Client: The target is a beta-1,3-N-acetylglucosaminyltransferase family protein from the IRL clade. The site is a patch of strands and adjoining loops, and the binder is a nanobody.

Target sequence: MSDPTTKILTLVFFLVLVSQGYSECSLSDLHVTQHPTGIEINQNPEFLVIISNNCPCAQKNVKLECLNFQTVEPIDPSILSVSGDVCIVKGGQPIASGDVSVTFKYAWPHTFPLNPISSDSVC

Starting nanobody: EVQLVESGGGLVQAGGSLRLFCAASGFTVSDYVMAWLRQAPGKRREWVALIEPNGLKVYADSVKDRFTISRDNAKNTVSLQMNSLKPEDTAIYFCARIGSVDDILWGQGTQVTVSS

This is the structural model for those sequences.
């Protein structure tokens, strides 16, 4: 790191790495948890689903796996909608960075996986 | 003996504040999802707030920005700070330890009454 050209290239390389590392999100930055609420709807346990985005960037077009998803407690389609084996979160609208970005409730005799399967970073 | 005991309920005027406490015995609160629920007269019990073991806090839309759930690991308690109270917040408030559907521990509840 002894000449100006080397220092400039090192700085540019670092800035590119920082930009790429902080400008892209991964699916693991979407944290989905489910908890029983202790309430029953039509004799089915209710579950609270919590989606948070730990990425500094927003993520849009978020899709969850939801094969055979069913609920006796309807969910607002603008929050979660079913399209085949995939559930669309917020109609594809961005999910902000933060501790909690989306919540919804459903009721069924068991939980569904609801794992994230795709998203687009919005940086 | 595993139990939860709520306290801190009472009568308060609209716009006021209350702090509820939930004392746990027989287990460590930081190992579980801990929650507050409430049941208003003639209404179904509803979820209010929860805190995950990792510290993530989640609120129902109706109380977001007015209520704060907290955990004191040294005292083994969970609390609910309720600010800007409205008459619609009148309910019996329950503390719960959330496990599986078959493993939910409830407290006895504490009454909160918000007068206009």
């Amino acid at each position: 790191m002894s000449d100006p050209t080397t220092k400039i290239l090192t700085l540019v390389f670092f800035l590119v790495l920082v930009s790429q590392g902080y400008s892209e999100c991964s699916l693991s930055d979407l944290h989905v948890t489910q908890h029983p609420t202790g309430i029953e709807i039509n004799q089915n346990p209710e579950f609270l689903v919590i989606i948070s985005n730990n990425c500094p960037c927003a993520q849009k077009n978020v899709k969850l796996e939801c094969l055979n998803f069913q609920t006796v407690e309807p969910i607002d389609p603008s929050i979660l909608s079913v399209s085949g084996d995939v559930c669309i979160v917020k109609g594809g609208q961005p999910i902000a960075s933060g501790d909690v970005s989306v919540t919804f409730k459903y009721a069924w005799p068991h939980t569904f996986p609801l794992n994230p399967i795709s998203s687009d970073s919005v940086c | 003996e595993v139990q939860l005991v709520e306290s801190g309920g009472g009568l308060v005027q609209a716009g006021g504040s209350l702090r509820l406490f939930c004392a746990a015995s027989g287990f460590t609160v930081s190992d579980y999802v801990m929650a507050w629920l409430r049941q208003a007269p003639g209404k179904r019990r509803e979820w209010v707030a929860l805190i995950e073991p990792n510290g993530l806090k989640v609120y129902a839309d109706s109380v977001k920005d007015r209520f704060t759930i907290s955990r004191d690991n040294a005292k083994n308690t969970v609390s609910l700070q309720m600010n800007s109270l409205k008459p619609e917040d009148t309910a019996i408030y329950f503390c719960a330890r959330i496990g599986s559907v078959d493993d939910i521990l409830w407290g006895q509840g504490t009454q909160v009454t918000v007068s206009s």

How do they meet?

Consultant: The structures and changes in binding described here are all predictions rather than measurements. Numbering runs sequentially along each chain, not by an antibody scheme.

The binder's Val33 in CDR1 and Leu50 and Glu52 in CDR2 gather around target His35. CDR2 also reaches target Ile50, Asp99 and Val100, while CDR3 covers target Pro36, Pro45 and Phe47. Framework residues Leu37, Trp47 and Trp106 rest on target Ile39, Leu48 and Gly38, respectively. Each round is compared with the baseline, the best design so far.

Client: Round 1 is Glu52Gln in CDR2. The glutamate hydrogen-bonds to target Thr33 and His35 and lies against that histidine.

Consultant: The replacement ranks far worse, and no reliable pose emerges. Glutamine is similar in size but neutral, with a hydrogen-bond donor in place of one oxygen, so the carboxylate itself probably matters.

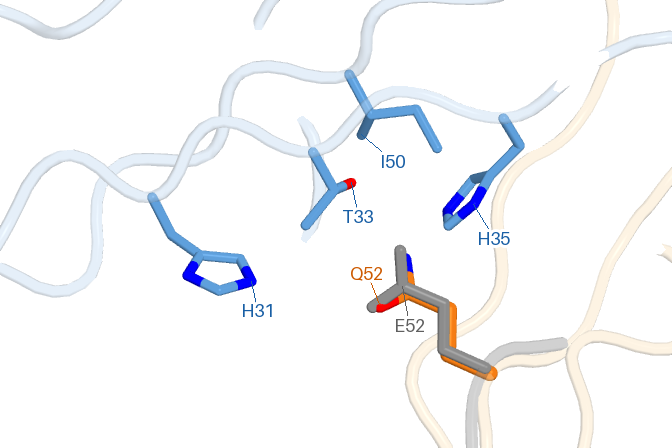
Glu52Gln overlaid on the baseline pose near target Thr33 and His35, with the old side chain gray, the new one orange and target residues blue. The close-ups each come from a single predicted structure, whose polar contacts are dashed; the discussion ignores those that don't recur across predictions.

Client: Round 2 pairs Leu50Asn with Val58Phe in CDR2. The leucine touches target His35, and the valine meets target Ile50 and Val100.

Consultant: This pair comes out far behind in the prediction, without a dependable placement. Asparagine may give up a nonpolar contact, or phenylalanine may crowd the target; their effects cannot be separated.

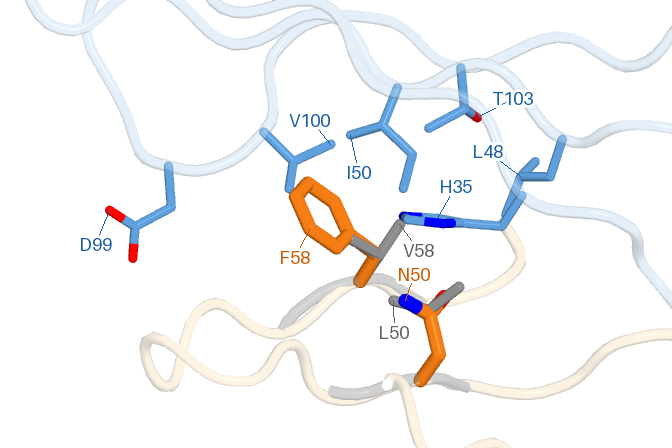
Leu50Asn and Val58Phe overlaid on the baseline pose near target His35, Ile50 and Val100.

Client: Round 3 puts Leu50Tyr and Val58Leu at those same contacts. How does it fare?

Consultant: It is far inferior by the score, and the pose is again uncertain. Both side chains grow, suggesting limited room at one position or both.

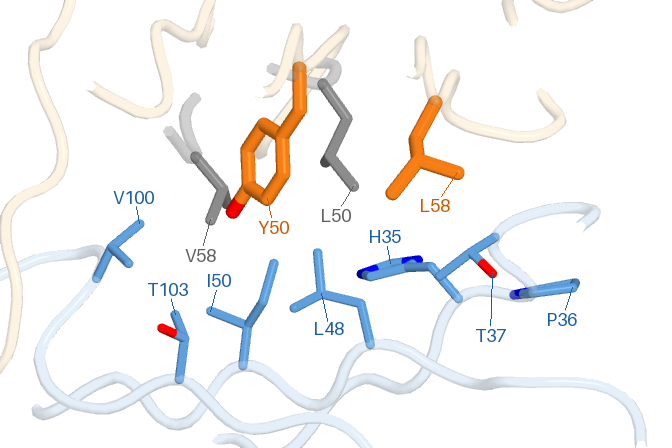
Leu50Tyr and Val58Leu beside target His35, Leu48 and Ile50.

Client: Round 4 combines Lys57Arg in CDR2 with Ser100Asp in CDR3. The lysine grazes target Val100, and the serine grazes target Pro36.

Consultant: The pair is predicted to be helpful, and both replacements enter the baseline. The new residues make the same faint contacts, which leaves the gain unexplained. Loop shape or charge could contribute.

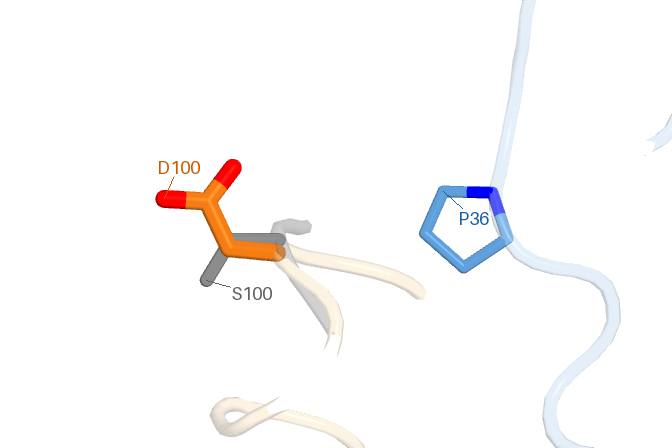
Ser100Asp beside target Pro36.

Client: Round 5 brings Leu50Tyr and Glu52Gly. The leucine now touches target His35 and Leu48, while the glutamate bonds to target Thr33 and His35.

Consultant: It ranks far worse, with no trustworthy pose. Glycine cannot supply the side-chain hydrogen bonds and may loosen CDR2, though the bulky tyrosine could share the blame.

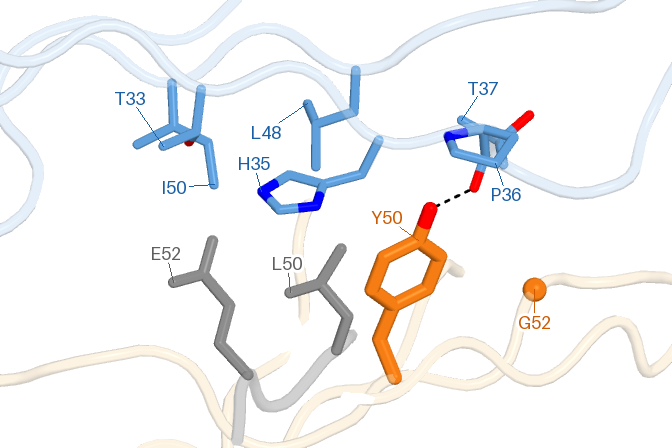
Leu50Tyr and Glu52Gly near target Thr33, His35 and Leu48.

Client: Round 6 is Val101Ala in CDR3, where valine sits against target Pro36, Pro45 and Phe47.

Consultant: The replacement is predicted to be very harmful. Alanine only brushes target Pro36 and Phe47, and binder Leu50 shifts from target His35 to Ile50. Losing two methyl groups probably leaves this hydrophobic patch poorly covered, at least in this design.

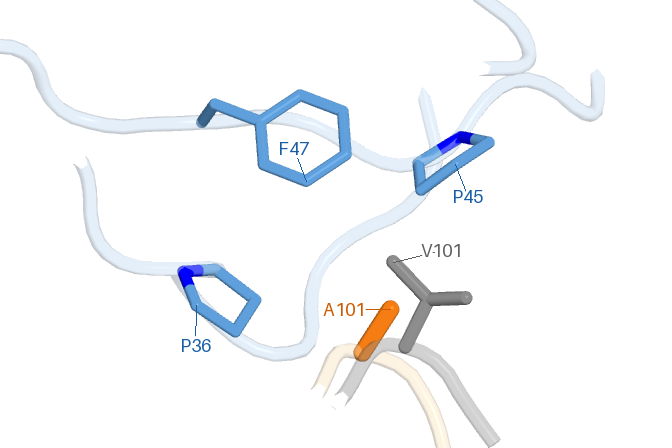
Val101Ala beside target Pro36, Pro45 and Phe47.

Client: Round 7 joins Val33Ile in CDR1 to the reversal Asp100Ser. The valine rests on target His35; the aspartate skims target Pro36.

Consultant: The variant comes out far behind in the prediction. Both positions keep their contacts, but binder Leu50 loses target His35. The larger isoleucine may disturb its neighbor, although undoing part of round 4 could also cost something.

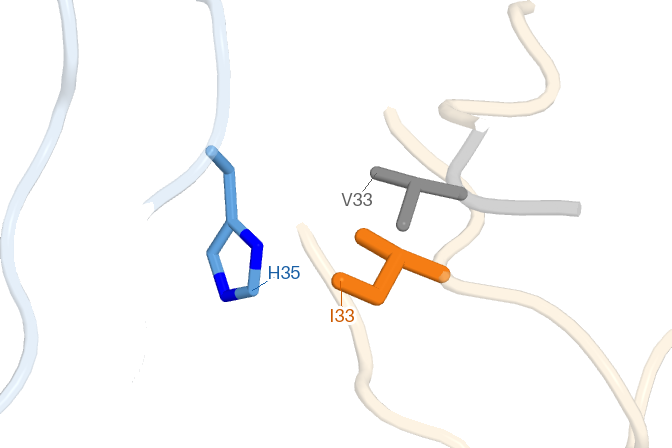
Val33Ile beside target His35.

Client: What about round 8, Leu56Met in CDR2 with Ile104Ala in CDR3? The leucine meets target Asp99 and Val100, and the isoleucine lightly touches target Pro36 and Gly38.

Consultant: That ranks far worse, and the binder cannot be placed reliably. Methionine is more flexible and alanine much smaller than what each replaces, so either might loosen the fit.

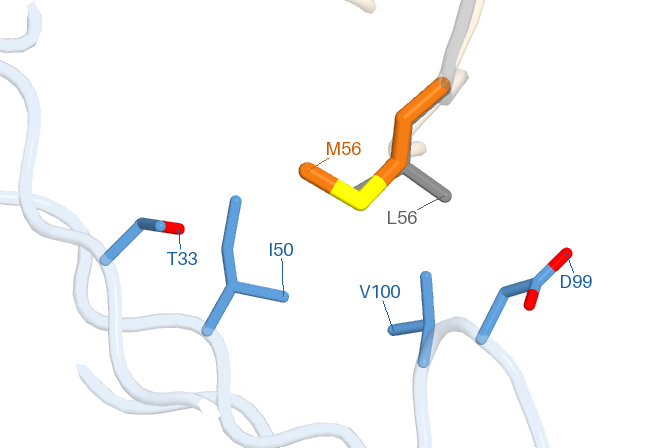
Leu56Met overlaid on the baseline pose near target Asp99 and Val100.

Client: Round 9 is Ile104Val alone, at that light contact with target Pro36 and Gly38.

Consultant: By the score, it is inferior. Valine grazes only target Gly38, although framework Arg44 gains contact with target Ile41. Isoleucine's extra reach toward the proline seems useful.

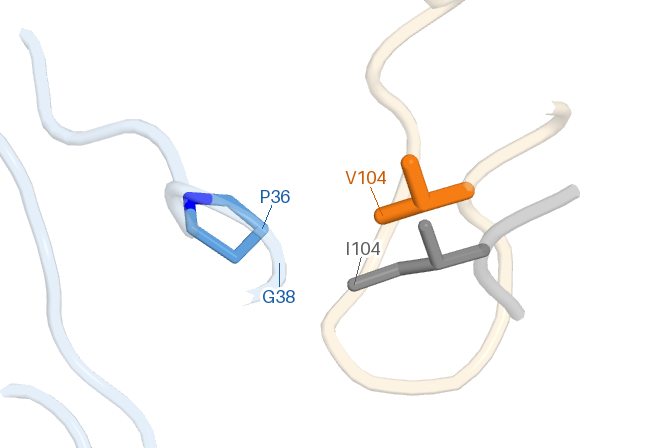
Ile104Val near target Pro36 and Gly38.

Client: Round 10 is Val58Thr. In this baseline, the valine lies against target Ile50.

Consultant: It is predicted to be strongly harmful, and no convincing pose remains. Threonine has nearly valine's shape but swaps a methyl for a hydroxyl, which is probably costly to bury against a hydrocarbon side chain.

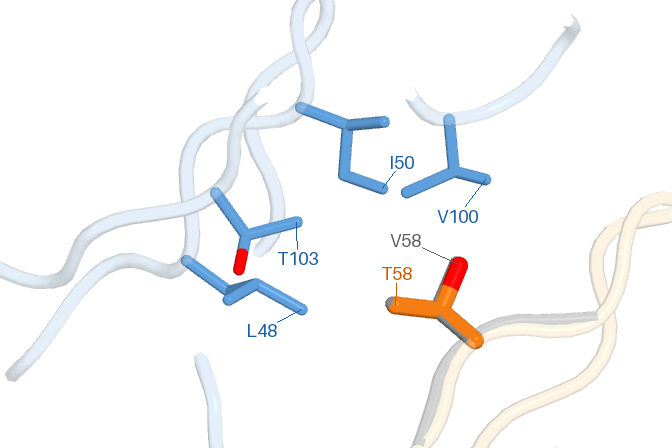
Val58Thr overlaid on the baseline pose near target Leu48, Ile50 and Thr103.

Client: Round 11 combines Glu52Ser and Val101Trp. That involves the bonds to target Thr33 and His35 and the contacts with target Pro36, Pro45 and Phe47.

Consultant: The combination ranks far worse, leaving its placement unresolved. Serine is probably too short to reproduce the glutamate's bonds, and tryptophan may be too large for the patch.

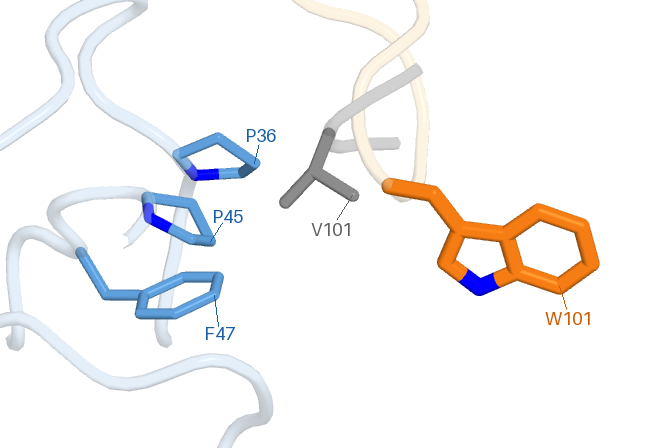
Val101Trp overlaid on the baseline pose near target Pro36, Pro45 and Phe47.

Client: Round 12 pairs Pro53Asp in CDR2 with Val101Ala. The proline has no consistent target contact, while the valine covers that same patch.

Consultant: Together they are predicted to be harmless, ranking about level with the baseline, which stays. Aspartate finds no lasting partner, alanine just brushes target Pro36, and binder Arg44 picks up target Ile41. Given round 6, Pro53Asp apparently offsets the alanine's cost, but the contacts do not show how.

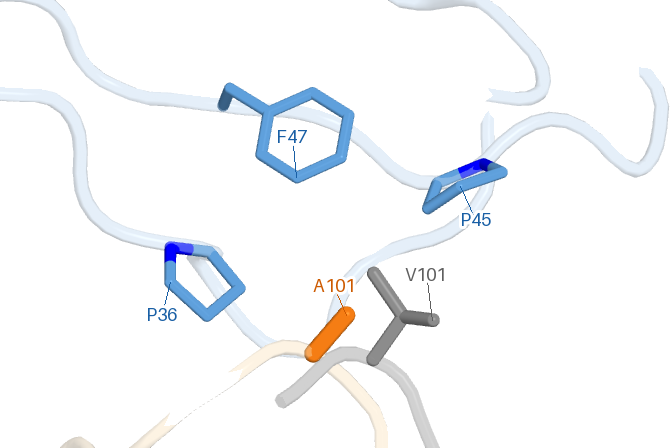
Val101Ala with target Pro36, Pro45 and Phe47.

Client: Round 13 is Ile98Gln in CDR3, where isoleucine leans on target Pro36.

Consultant: It comes out behind in the prediction. Glutamine hardly reaches the proline; binder Leu37 loses target Ile39, and binder Leu56 loses target Asp99. Binder Arg44 gains a hydrogen bond to the backbone of target Glu40, and binder Leu50 meets target Ile50. Those gains apparently cannot make up for the lost packing.

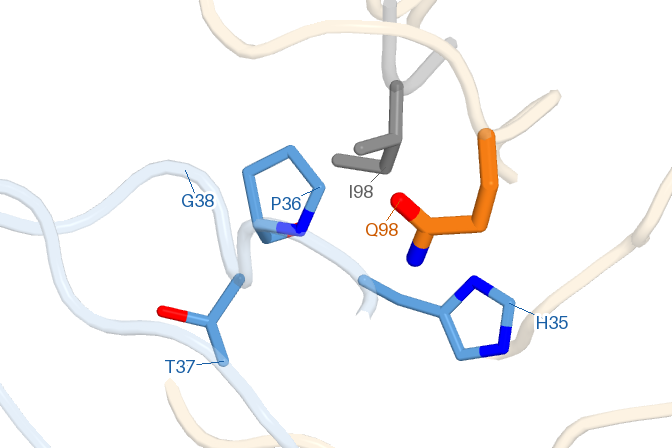
Ile98Gln near target His35, Pro36, Thr37 and Gly38.

Client: Round 14 is Val33Pro, at the CDR1 contact with target His35.

Consultant: Proline is superior by the score and joins the baseline. It still rests on the histidine, so no new partner explains the gain. Its compact ring restricts the backbone and may hold the loop in a suitable shape.

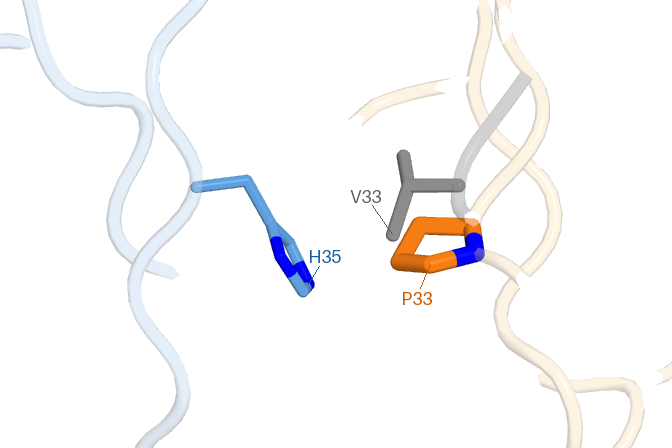
Val33Pro beside target His35.

Client: Round 15 makes Gly99Val and Asp100Ser in CDR3. Both old residues skim target Pro36.

Consultant: This ranks worse. Serine keeps the faint contact, while valine has no stable one. The loop may need glycine's backbone freedom, or it may miss the aspartate.

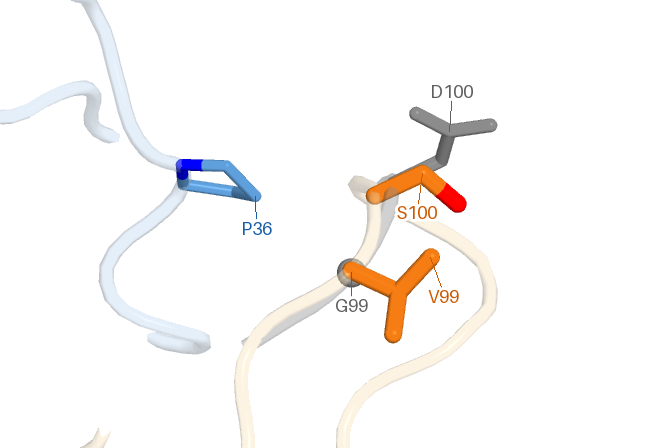
Gly99Val and Asp100Ser near target Pro36.

Client: Round 16 is Pro33Ile with Ile98Leu. Both old residues touch target His35 in this baseline, and binder Ile98 also meets target Pro36.

Consultant: The pair is far inferior by the score. The new Ile33 keeps the histidine contact, but Leu98 only grazes its partners. Binder Leu50 and Glu52 stop packing against target His35, the former moving to target Ile50, and binder Val58 loses target Thr103. Shape seems to matter here, since both replacements are nonpolar.

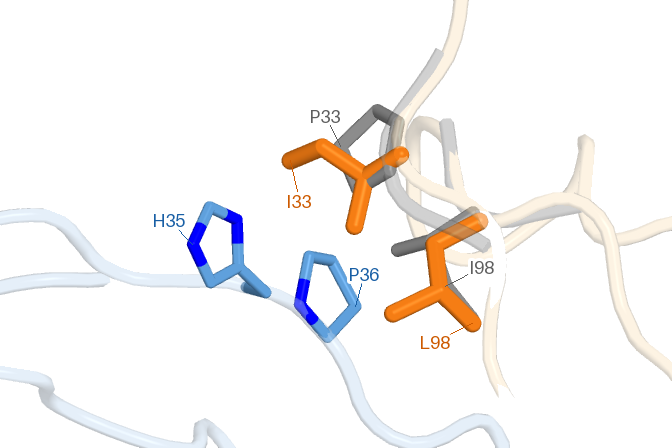
Pro33Ile and Ile98Leu beside target His35 and Pro36.

Client: Round 17 brings Asn54Ser and Val58Ala in CDR2. The asparagine has no regular partner; the valine touches target Ile50 and Thr103.

Consultant: The variant comes out ahead in the prediction, and both replacements carry forward. Serine has no regular partner either, and alanine keeps target Ile50. Binder Glu52 adds packing against target Thr33, and binder Leu56 against target Ser52. A smaller nonpolar residue may let CDR2 settle closer, though neither replacement can take sole credit.

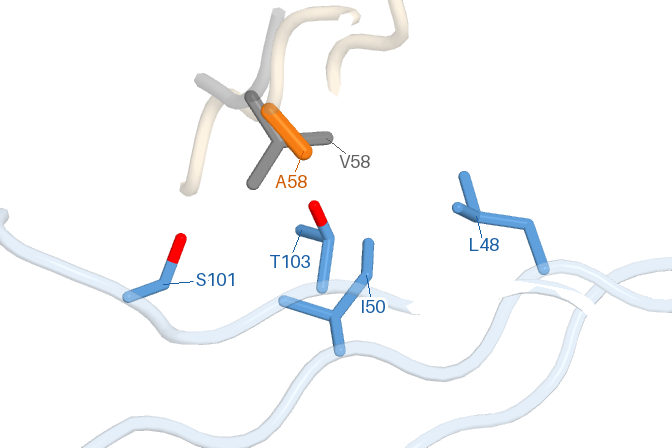
Val58Ala near target Leu48, Ile50, Ser101 and Thr103.

Client: Round 18 combines Pro33Phe and Leu50Ile. Both old residues contact target His35, and the leucine also reaches target Leu48.

Consultant: They are predicted to be very harmful together. Both keep the histidine contact, but the isoleucine misses target Leu48, while framework Trp47 gains target Lys105. The large ring or isoleucine's branching near the backbone may distort the fit.

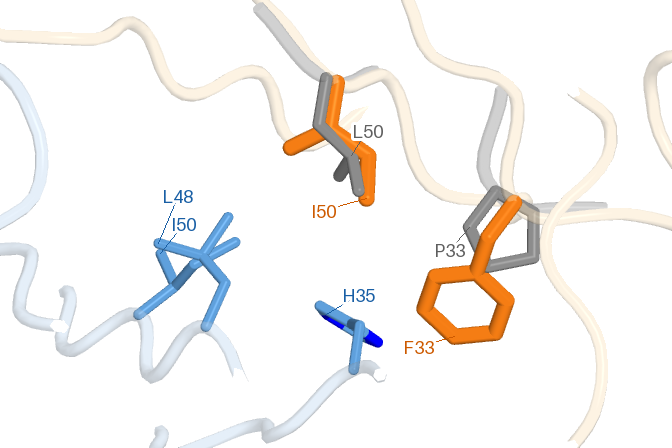
Pro33Phe and Leu50Ile near target His35, Leu48 and Ile50.

Client: Which design ranks best overall?

Consultant: The one from round 17, carrying Val33Pro, Asn54Ser, Lys57Arg, Val58Ala and Ser100Asp. It ranks far better than the start, and its interface is predicted with confidence.

Final sequence: EVQLVESGGGLVQAGGSLRLFCAASGFTVSDYPMAWLRQAPGKRREWVALIEPSGLRAYADSVKDRFTISRDNAKNTVSLQMNSLKPEDTAIYFCARIGDVDDILWGQGTQVTVSS

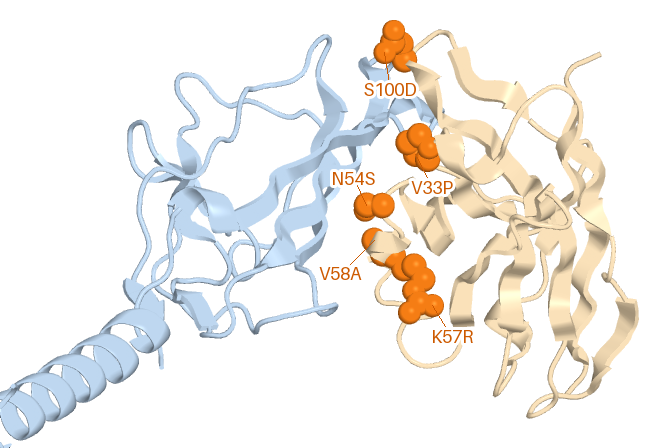
The final complex, with the target pale blue, the binder pale orange and side chains that differ from the start as orange spheres.

Client: So what does this target want from a binder?

Consultant: The predictions favor a close fit around target His35: a compact proline at binder position 33, leucine at 50, and glutamate at 52 to hydrogen-bond with target Thr33 and His35. Opposite target Ile50, they favor a small nonpolar residue at binder position 58.

In CDR3, they favor branched hydrophobic residues, with Ile98 and Ile104 on target Pro36 and Val101 on target Pro45 and Phe47. The framework extends the modelled interface through Leu37, Trp47 and Trp106, plus Arg44, which bonds to the backbone of target Glu40. Binder Ser54, Arg57, Ala58 and Asp100 have support only from paired replacements.

On the binder, the predictions argue against losing the carboxylate at 52, putting polar groups at 58 or 98, and shortening 104. Alanine at 101 is tolerated alongside Pro53Asp but not alone. Extra bulk at 33, 50 or 58 also looks unfavorable, though that evidence comes entirely from combined replacements.